Nanobody substitutions against a bacterial BON domain-containing protein

Target, a bacterial BON domain-containing protein: MSQKDDDRAIAKTARGAMARSSLDISELNIVCVGGFIDLQGKVRAPRGGAGTVSVKREFEQIKVLVRSVRGVKDVRGDRVILIEAS

Starting nanobody (both chains numbered sequentially): QVQLQESGGGLVQAGGSLRLSCAASEHSFIIFGEGWFRQAPGKEREFVAAINLVDGSTYYADSVKGRFTISRDNAKRTQYLQMSSLKPEDTAVYYCAATKTNSDRFRLSDATYWGQGTQVTVSS

Folding the sequences together gives this model.
Amino acid sequence: MSQKDDDRAIAKTARGAMARSSLDISELNIVCVGGFIDLQGKVRAPRGGAGTVSVKREFEQIKVLVRSVRGVKDVRGDRVILIEAS
Amino acid sequence: QVQLQESGGGLVQAGGSLRLSCAASEHSFIIFGEGWFRQAPGKEREFVAAINLVDGSTYYADSVKGRFTISRDNAKRTQYLQMSSLKPEDTAVYYCAATKTNSDRFRLSDATYWGQGTQVTVSS
């Protein structure tokens, strides 16, 4: 088993955890190297949702869930563009 | 804090099917698991089924395995309990619950948030 295989499995599980969020993550990408996750791209308010969701708060929750994935050493998402409902 | 609201309970004949829903209305706190418990008259509340929100795995009480299926609509933050092959002993108030505890099992003692419950009655 290579580190590349481990990183692929980690990224798959992390993507699943992010998908269980109500946020629109269609433009969000995940990179995993050596157990370190870098989140990139955009995150938007939920489509057709009841409109009081704080994208910033929900994204912090997503990062906590991703940090809980087996094999994750740290999560970085400081360059992700958060688009609030307006 | 999370507020949970169940729906879909009712009266059904043995052998029938029913789908319960649980919608979450607020997401102020980190949730690691969601699931269902039930309580029959004169009995203690017992675990039925759960979803681990970190890895997506599902877990069932032995008494309902093969008959009940838990699922989730992520966009709606709504979980469902599909109940099939219902028996009179499934009669209970069903509660949805969520936990702030990050563990592999959703134990009754770990439940942080509860819905108000929905009655399921299975007639023979």

All structures were computed, and each change in binding is a model's judgment of the mutant's interface rather than a measurement.

Mutant 1. The substitution p.Leu53Met, in the nanobody's CDR2, was predicted to improve binding. Leucine had made only a backbone hydrogen bond to target Arg20. Methionine kept that bond and also packed against the arginine, probably because its flexible, unbranched chain could lie along the arginine's hydrocarbon stem. This mutant became the running best.

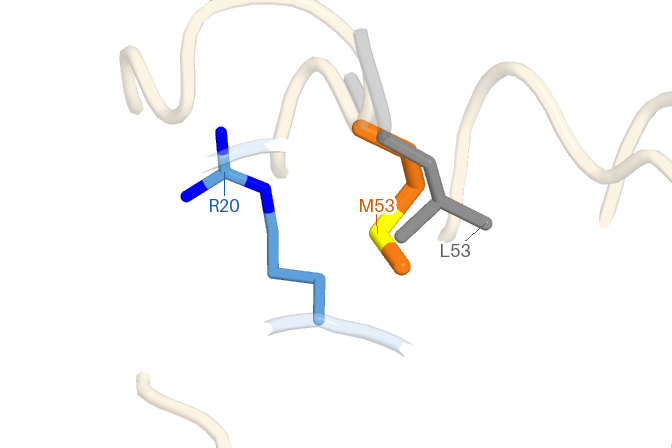
The p.Leu53Met site beside target Arg20, with the old side chain gray, the new one orange and the target blue. Each close-up shows one of several predicted models, with close polar atoms joined by dashes; a bond that most other predictions lack is treated as absent in the text.

Mutant 2. In the same loop, p.Gly56Ile ranked far worse than the running best and was discarded. Glycine had only grazed target Arg20, whereas isoleucine packed against Gly16 and Arg20 and made a backbone hydrogen bond to the latter. However, nanobody Met53 and Val54 lost their backbone bonds to Arg20, and Ser28 lost its bond to target Gln61. The added side chain apparently disturbed the fit.

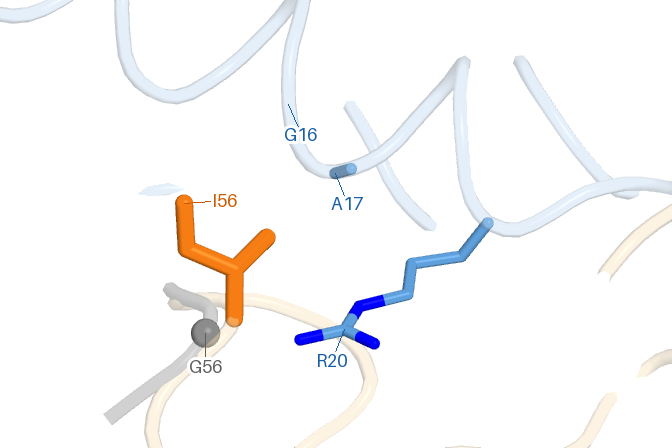
The p.Gly56Ile site with target Gly16, Ala17 and Arg20.

Mutant 3. The calculation strongly disfavored p.Val54Phe, also in CDR2. Valine had packed against target Ser68 and Val69 while its backbone bonded to Arg20. With phenylalanine, the complex could not be modelled reliably, perhaps because the space was too small for a ring. Valine was retained.

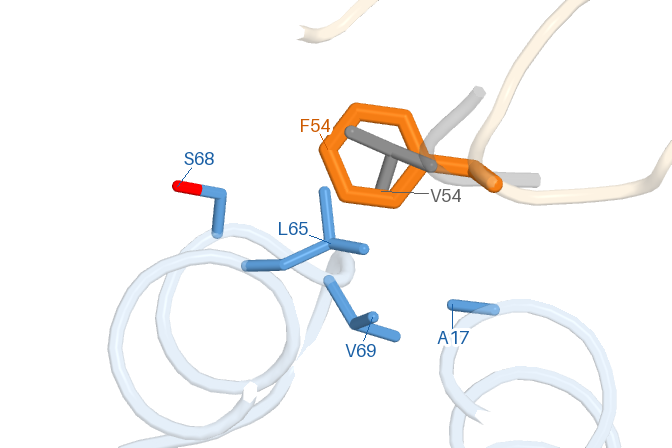
The p.Val54Phe site with target Ala17, Leu65, Ser68 and Val69.

Mutant 4. For p.Phe29Val, in CDR1, the predicted effect was positive. Phenylalanine had scarcely reached target Gln61, valine made no consistent contact, and nanobody Ser28 lost its backbone bond to Gln61. The contacts therefore did not explain the gain. Val29 joined Met53 in the running best.

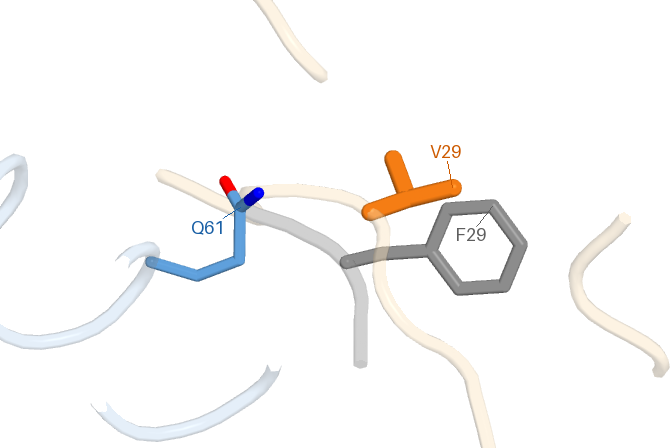
The p.Phe29Val site near target Gln61.

Mutant 5. Together, p.Glu26Asp in CDR1 and p.Val54Arg in CDR2 were predicted to impair binding severely. Glu26 had rested against target Gly51, Thr52 and Val53 and bonded to the Thr52 backbone, but the mutant had no dependable pose to compare. A long, charged arginine may have fitted poorly in Val54's place beside target Ser68 and Val69, although the shorter aspartate could also have contributed. Neither was kept.

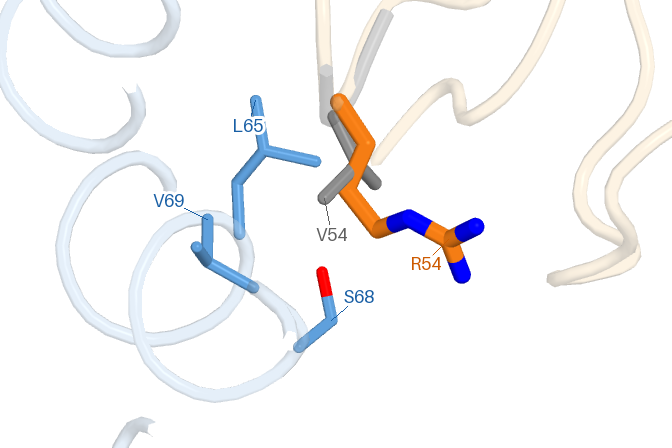
The p.Val54Arg site with target Leu65, Ser68 and Val69.

Mutant 6. The CDR3 substitution p.Ser103Val left the ranking essentially unchanged. Neither residue touched the target consistently, so the extra hydrophobic surface presumably had nothing to cover. Nanobody Ser28 gained packing against target Arg57 without evident benefit, and the running best stood.

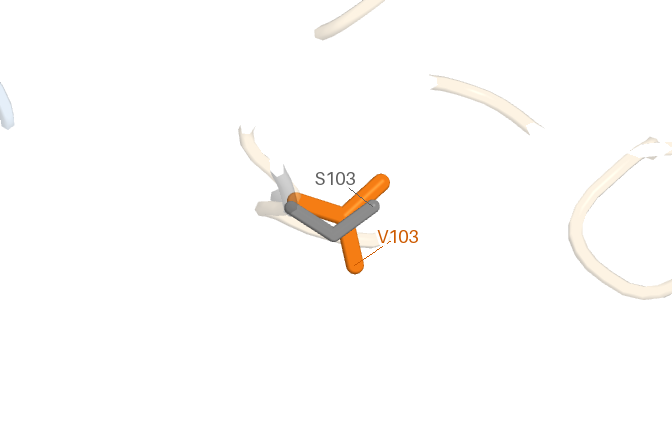
The p.Ser103Val site, with no target residue close enough to draw.

Mutant 7. With p.Met53Trp in CDR2, the design ranked much worse. Tryptophan preserved the backbone bond to target Arg20 but packed against Leu65 instead of the arginine. Nanobody Glu26 gained a bond to the target's Ser54 backbone and a salt bridge with its Arg57, while approaching the like-charged Glu58. These distant changes suggested that the bulky ring had shifted the nanobody. Methionine stayed.

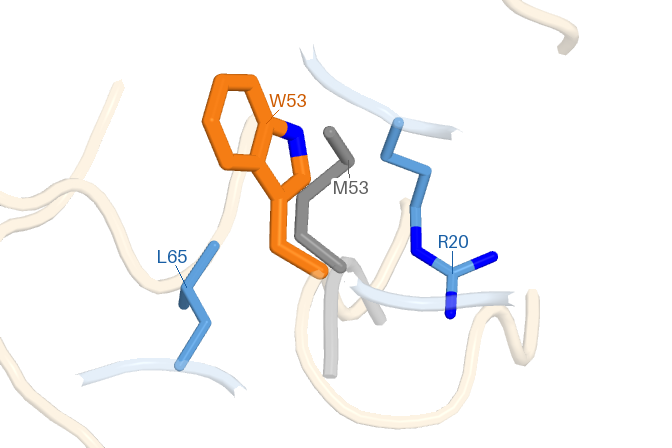
The p.Met53Trp site with target Arg20 and Leu65.

Mutant 8. The predicted effect of p.Phe32Glu, in CDR1, was strongly negative. Phenylalanine had packed against target Leu65, and no trustworthy pose emerged with glutamate. Replacing a ring with a carboxylate probably sacrificed hydrophobic packing and put a charge against a nonpolar surface. The substitution was dropped.

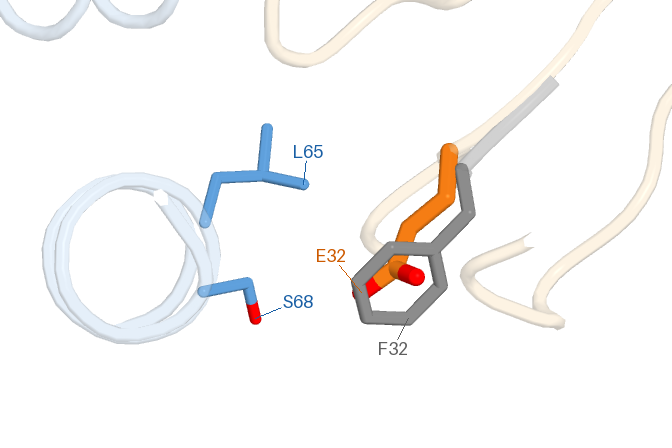
The p.Phe32Glu mutant laid onto the earlier design's pose, with target Leu65 and Ser68.

Mutant 9. Back in CDR2, p.Gly56Gln was heavily disfavored by the calculation. Glutamine packed against target Gly16 and Arg20, where glycine had made little contact, and nanobody Ser28 regained its bond to target Gln61. Yet Met53 and Val54 again lost their backbone bonds to Arg20. A polar side chain seemed as hard to accommodate as a hydrophobic one, and glycine remained.

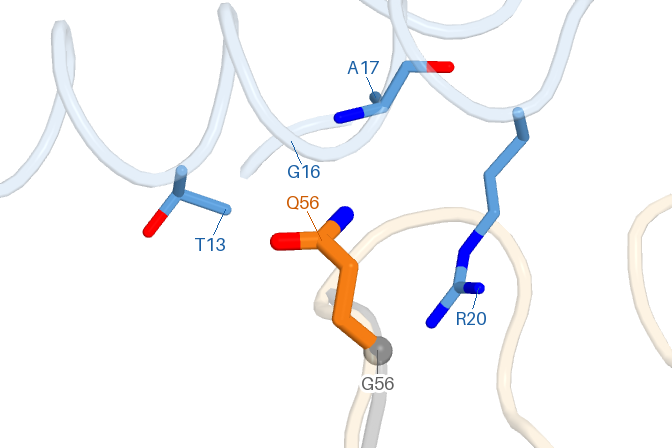
The p.Gly56Gln site with target Thr13, Gly16, Ala17 and Arg20.

Mutant 10. The CDR1 pair p.Glu26Leu and p.Ile30Val ranked better. Leu26 kept glutamate's packing against target Gly51 and Thr52 but gave up the Val53 contact and the bond to the Thr52 backbone. Val30 kept isoleucine's contacts with target Gln61 and Val64 and added Leu65. Removing a charge from a packing site may have helped, as may a closer fit of valine against the helix, but neither substitution was tested alone. Both entered the running best.

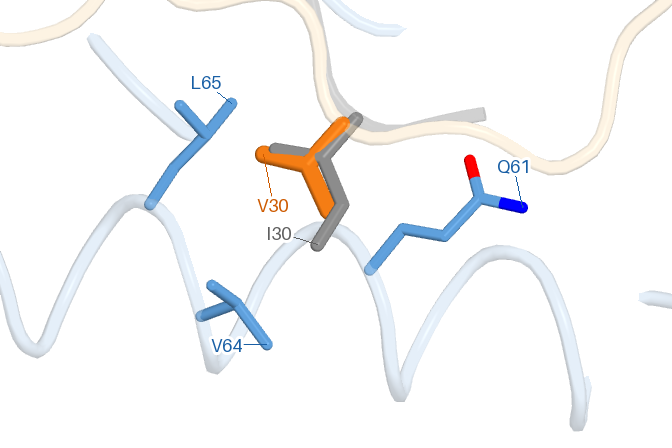
The p.Ile30Val site with target Gln61, Val64 and Leu65.

Mutant 11. The CDR2 substitution p.Gly56Asp was predicted to impair binding greatly. Aspartate turned glycine's glancing contact with target Arg20 into packing and a salt bridge, and nanobody Asn102 gained a hydrogen bond to target Ser68. Meanwhile, framework Arg77 lost both its hydrogen bond to target Ser22 and its salt bridge with Glu58. Even a complementary charge appeared to be accommodated at the expense of contacts elsewhere, and it was not adopted.

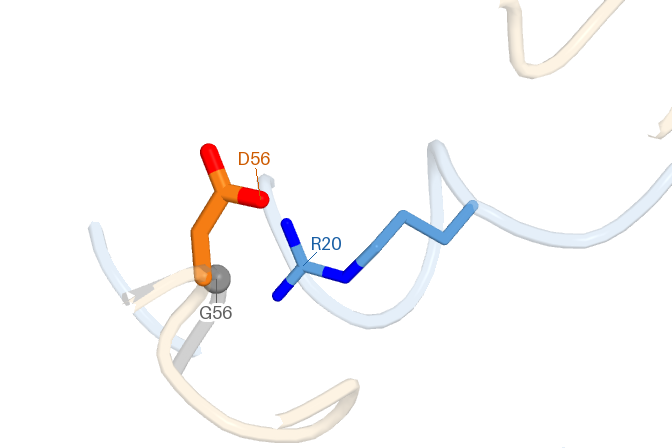
The p.Gly56Asp site with target Arg20.

Mutant 12. Combining p.Phe32Tyr in CDR1 with p.Gly56Leu in CDR2 gave a far worse ranking. Tyrosine preserved the ring's packing against target Leu65, while leucine packed against Gly16 and Arg20 and made a backbone bond to Arg20. Nanobody Val54 gained contact with Leu65 as Val30 lost it, and the backbone bonds from Met53 and Val54 to Arg20 disappeared. The resemblance to mutants 2 and 9 pointed toward position 56, though tyrosine's own effect remained unknown. Both were discarded.

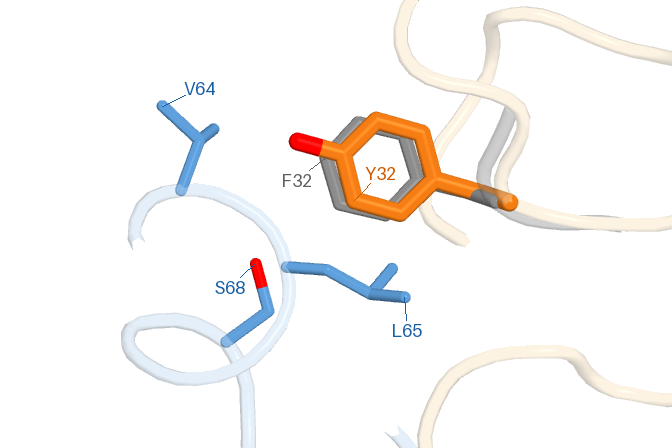
The p.Phe32Tyr site with target Val64, Leu65 and Ser68.

Mutant 13. For p.Val29Leu in CDR1 with p.Gly56Thr in CDR2, the predicted effect was large and negative. Leucine, like valine in the running best, only brushed target Gln61. Threonine added packing against target Gly16 and Arg20 and a backbone bond to Arg20, but nanobody Val54 lost its own bond there and Arg77 lost its salt bridge with target Glu58. Threonine was the likelier cause, although the two effects were not separated. The running best stood.

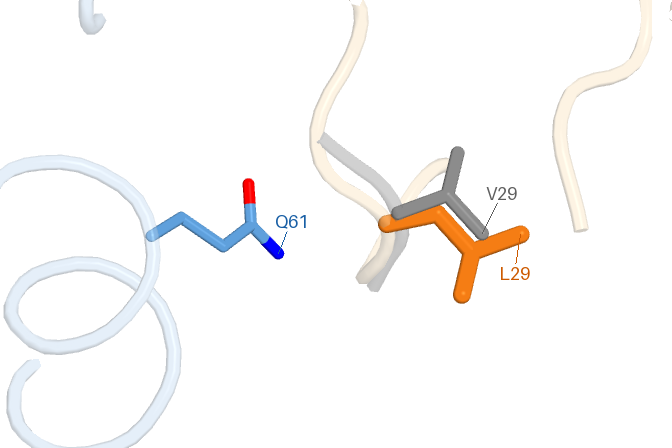
The p.Val29Leu site near target Gln61.

Mutant 14. The conservative CDR1 substitution p.Ile31Val ranked worse. Both residues lay at the fringe of target Leu65, but nanobody Val30 lost its packing against target Val64 while Ser28 gained contact with Arg57. Isoleucine may have helped to position the loop, and it was retained.

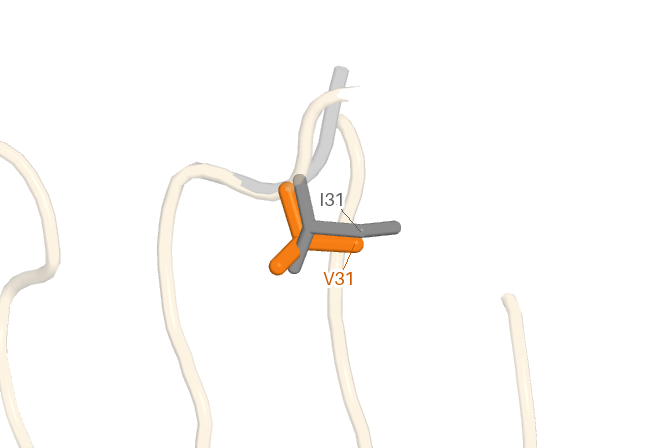
The p.Ile31Val site, with no target residue close enough to draw.

Mutant 15. The calculation strongly disfavored p.Gly56Lys in CDR2. Lysine packed against target Arg20, which glycine had only skimmed, and nanobody Val54 lost its backbone bond to that residue. Charge repulsion may have contributed, but neutral and acidic replacements had also fared badly. Lack of room, or a backbone shape requiring glycine, was the more general explanation. Glycine was kept.

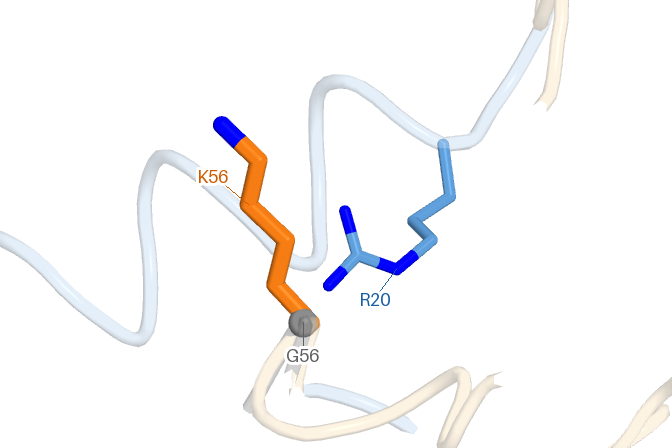
The p.Gly56Lys site with target Arg20.

Mutant 16. Predicted binding was about the same with p.Asp55Ser in CDR2. Both residues made only marginal contact with target Thr13 and Arg20, suggesting that aspartate's charge contributed little despite the nearby arginine. The substitution was not carried forward.

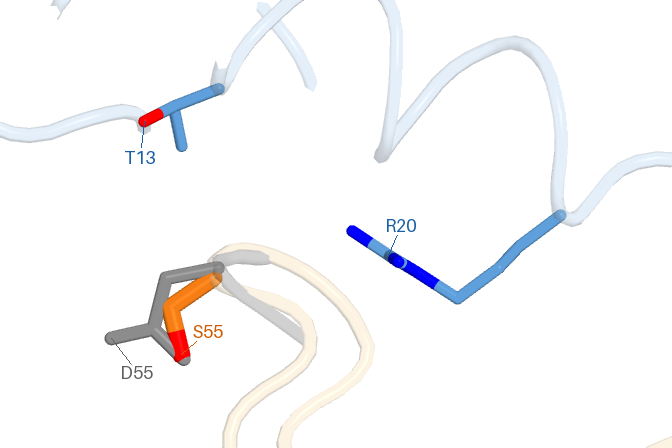
The p.Asp55Ser site with target Thr13 and Arg20.

The best design overall was mutant 10, carrying p.Glu26Leu, p.Phe29Val, p.Ile30Val and p.Leu53Met. It ranked far better than the starting nanobody, and its interface was predicted with confidence.

Final sequence: QVQLQESGGGLVQAGGSLRLSCAASLHSVVIFGEGWFRQAPGKEREFVAAINMVDGSTYYADSVKGRFTISRDNAKRTQYLQMSSLKPEDTAVYYCAATKTNSDRFRLSDATYWGQGTQVTVSS

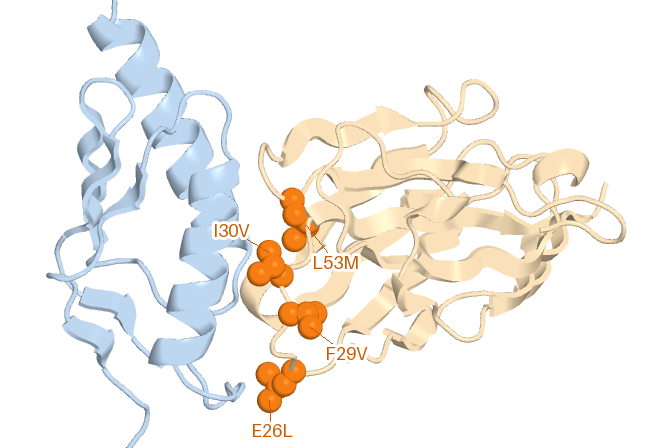
The final complex, with the target pale blue, the nanobody pale orange and the substituted side chains as orange spheres.

The predictions favored a binder that held target Arg20 and its neighbors through CDR2 and the framework. Nanobody positions 53 and 54 made backbone bonds to Arg20, with flexible methionine preferred at 53 and compact valine at 54, where it met target Ser68 and Val69. Framework Arg72 and Asn74 bonded to the backbones of target Arg20 and Ala19, respectively, and Arg77 engaged Ser22, Gly51 and Glu58, although these three framework residues were never varied.

In CDR1, the favored design offered mostly nonpolar side chains: Val30 against target Gln61, Val64 and Leu65, an aromatic Phe32 against Leu65, and Leu26 against Gly51 and Thr52. Nanobody Ser28 added a backbone bond to target Gln61, while Val29 and Ile31 were preferred despite little direct contact.

The predictions argued against large rings at nanobody positions 53 and 54, an acidic residue at 32, and every replacement tried for Gly56. New contacts with this target generally did not pay when they displaced the existing hydrogen bonds and packing.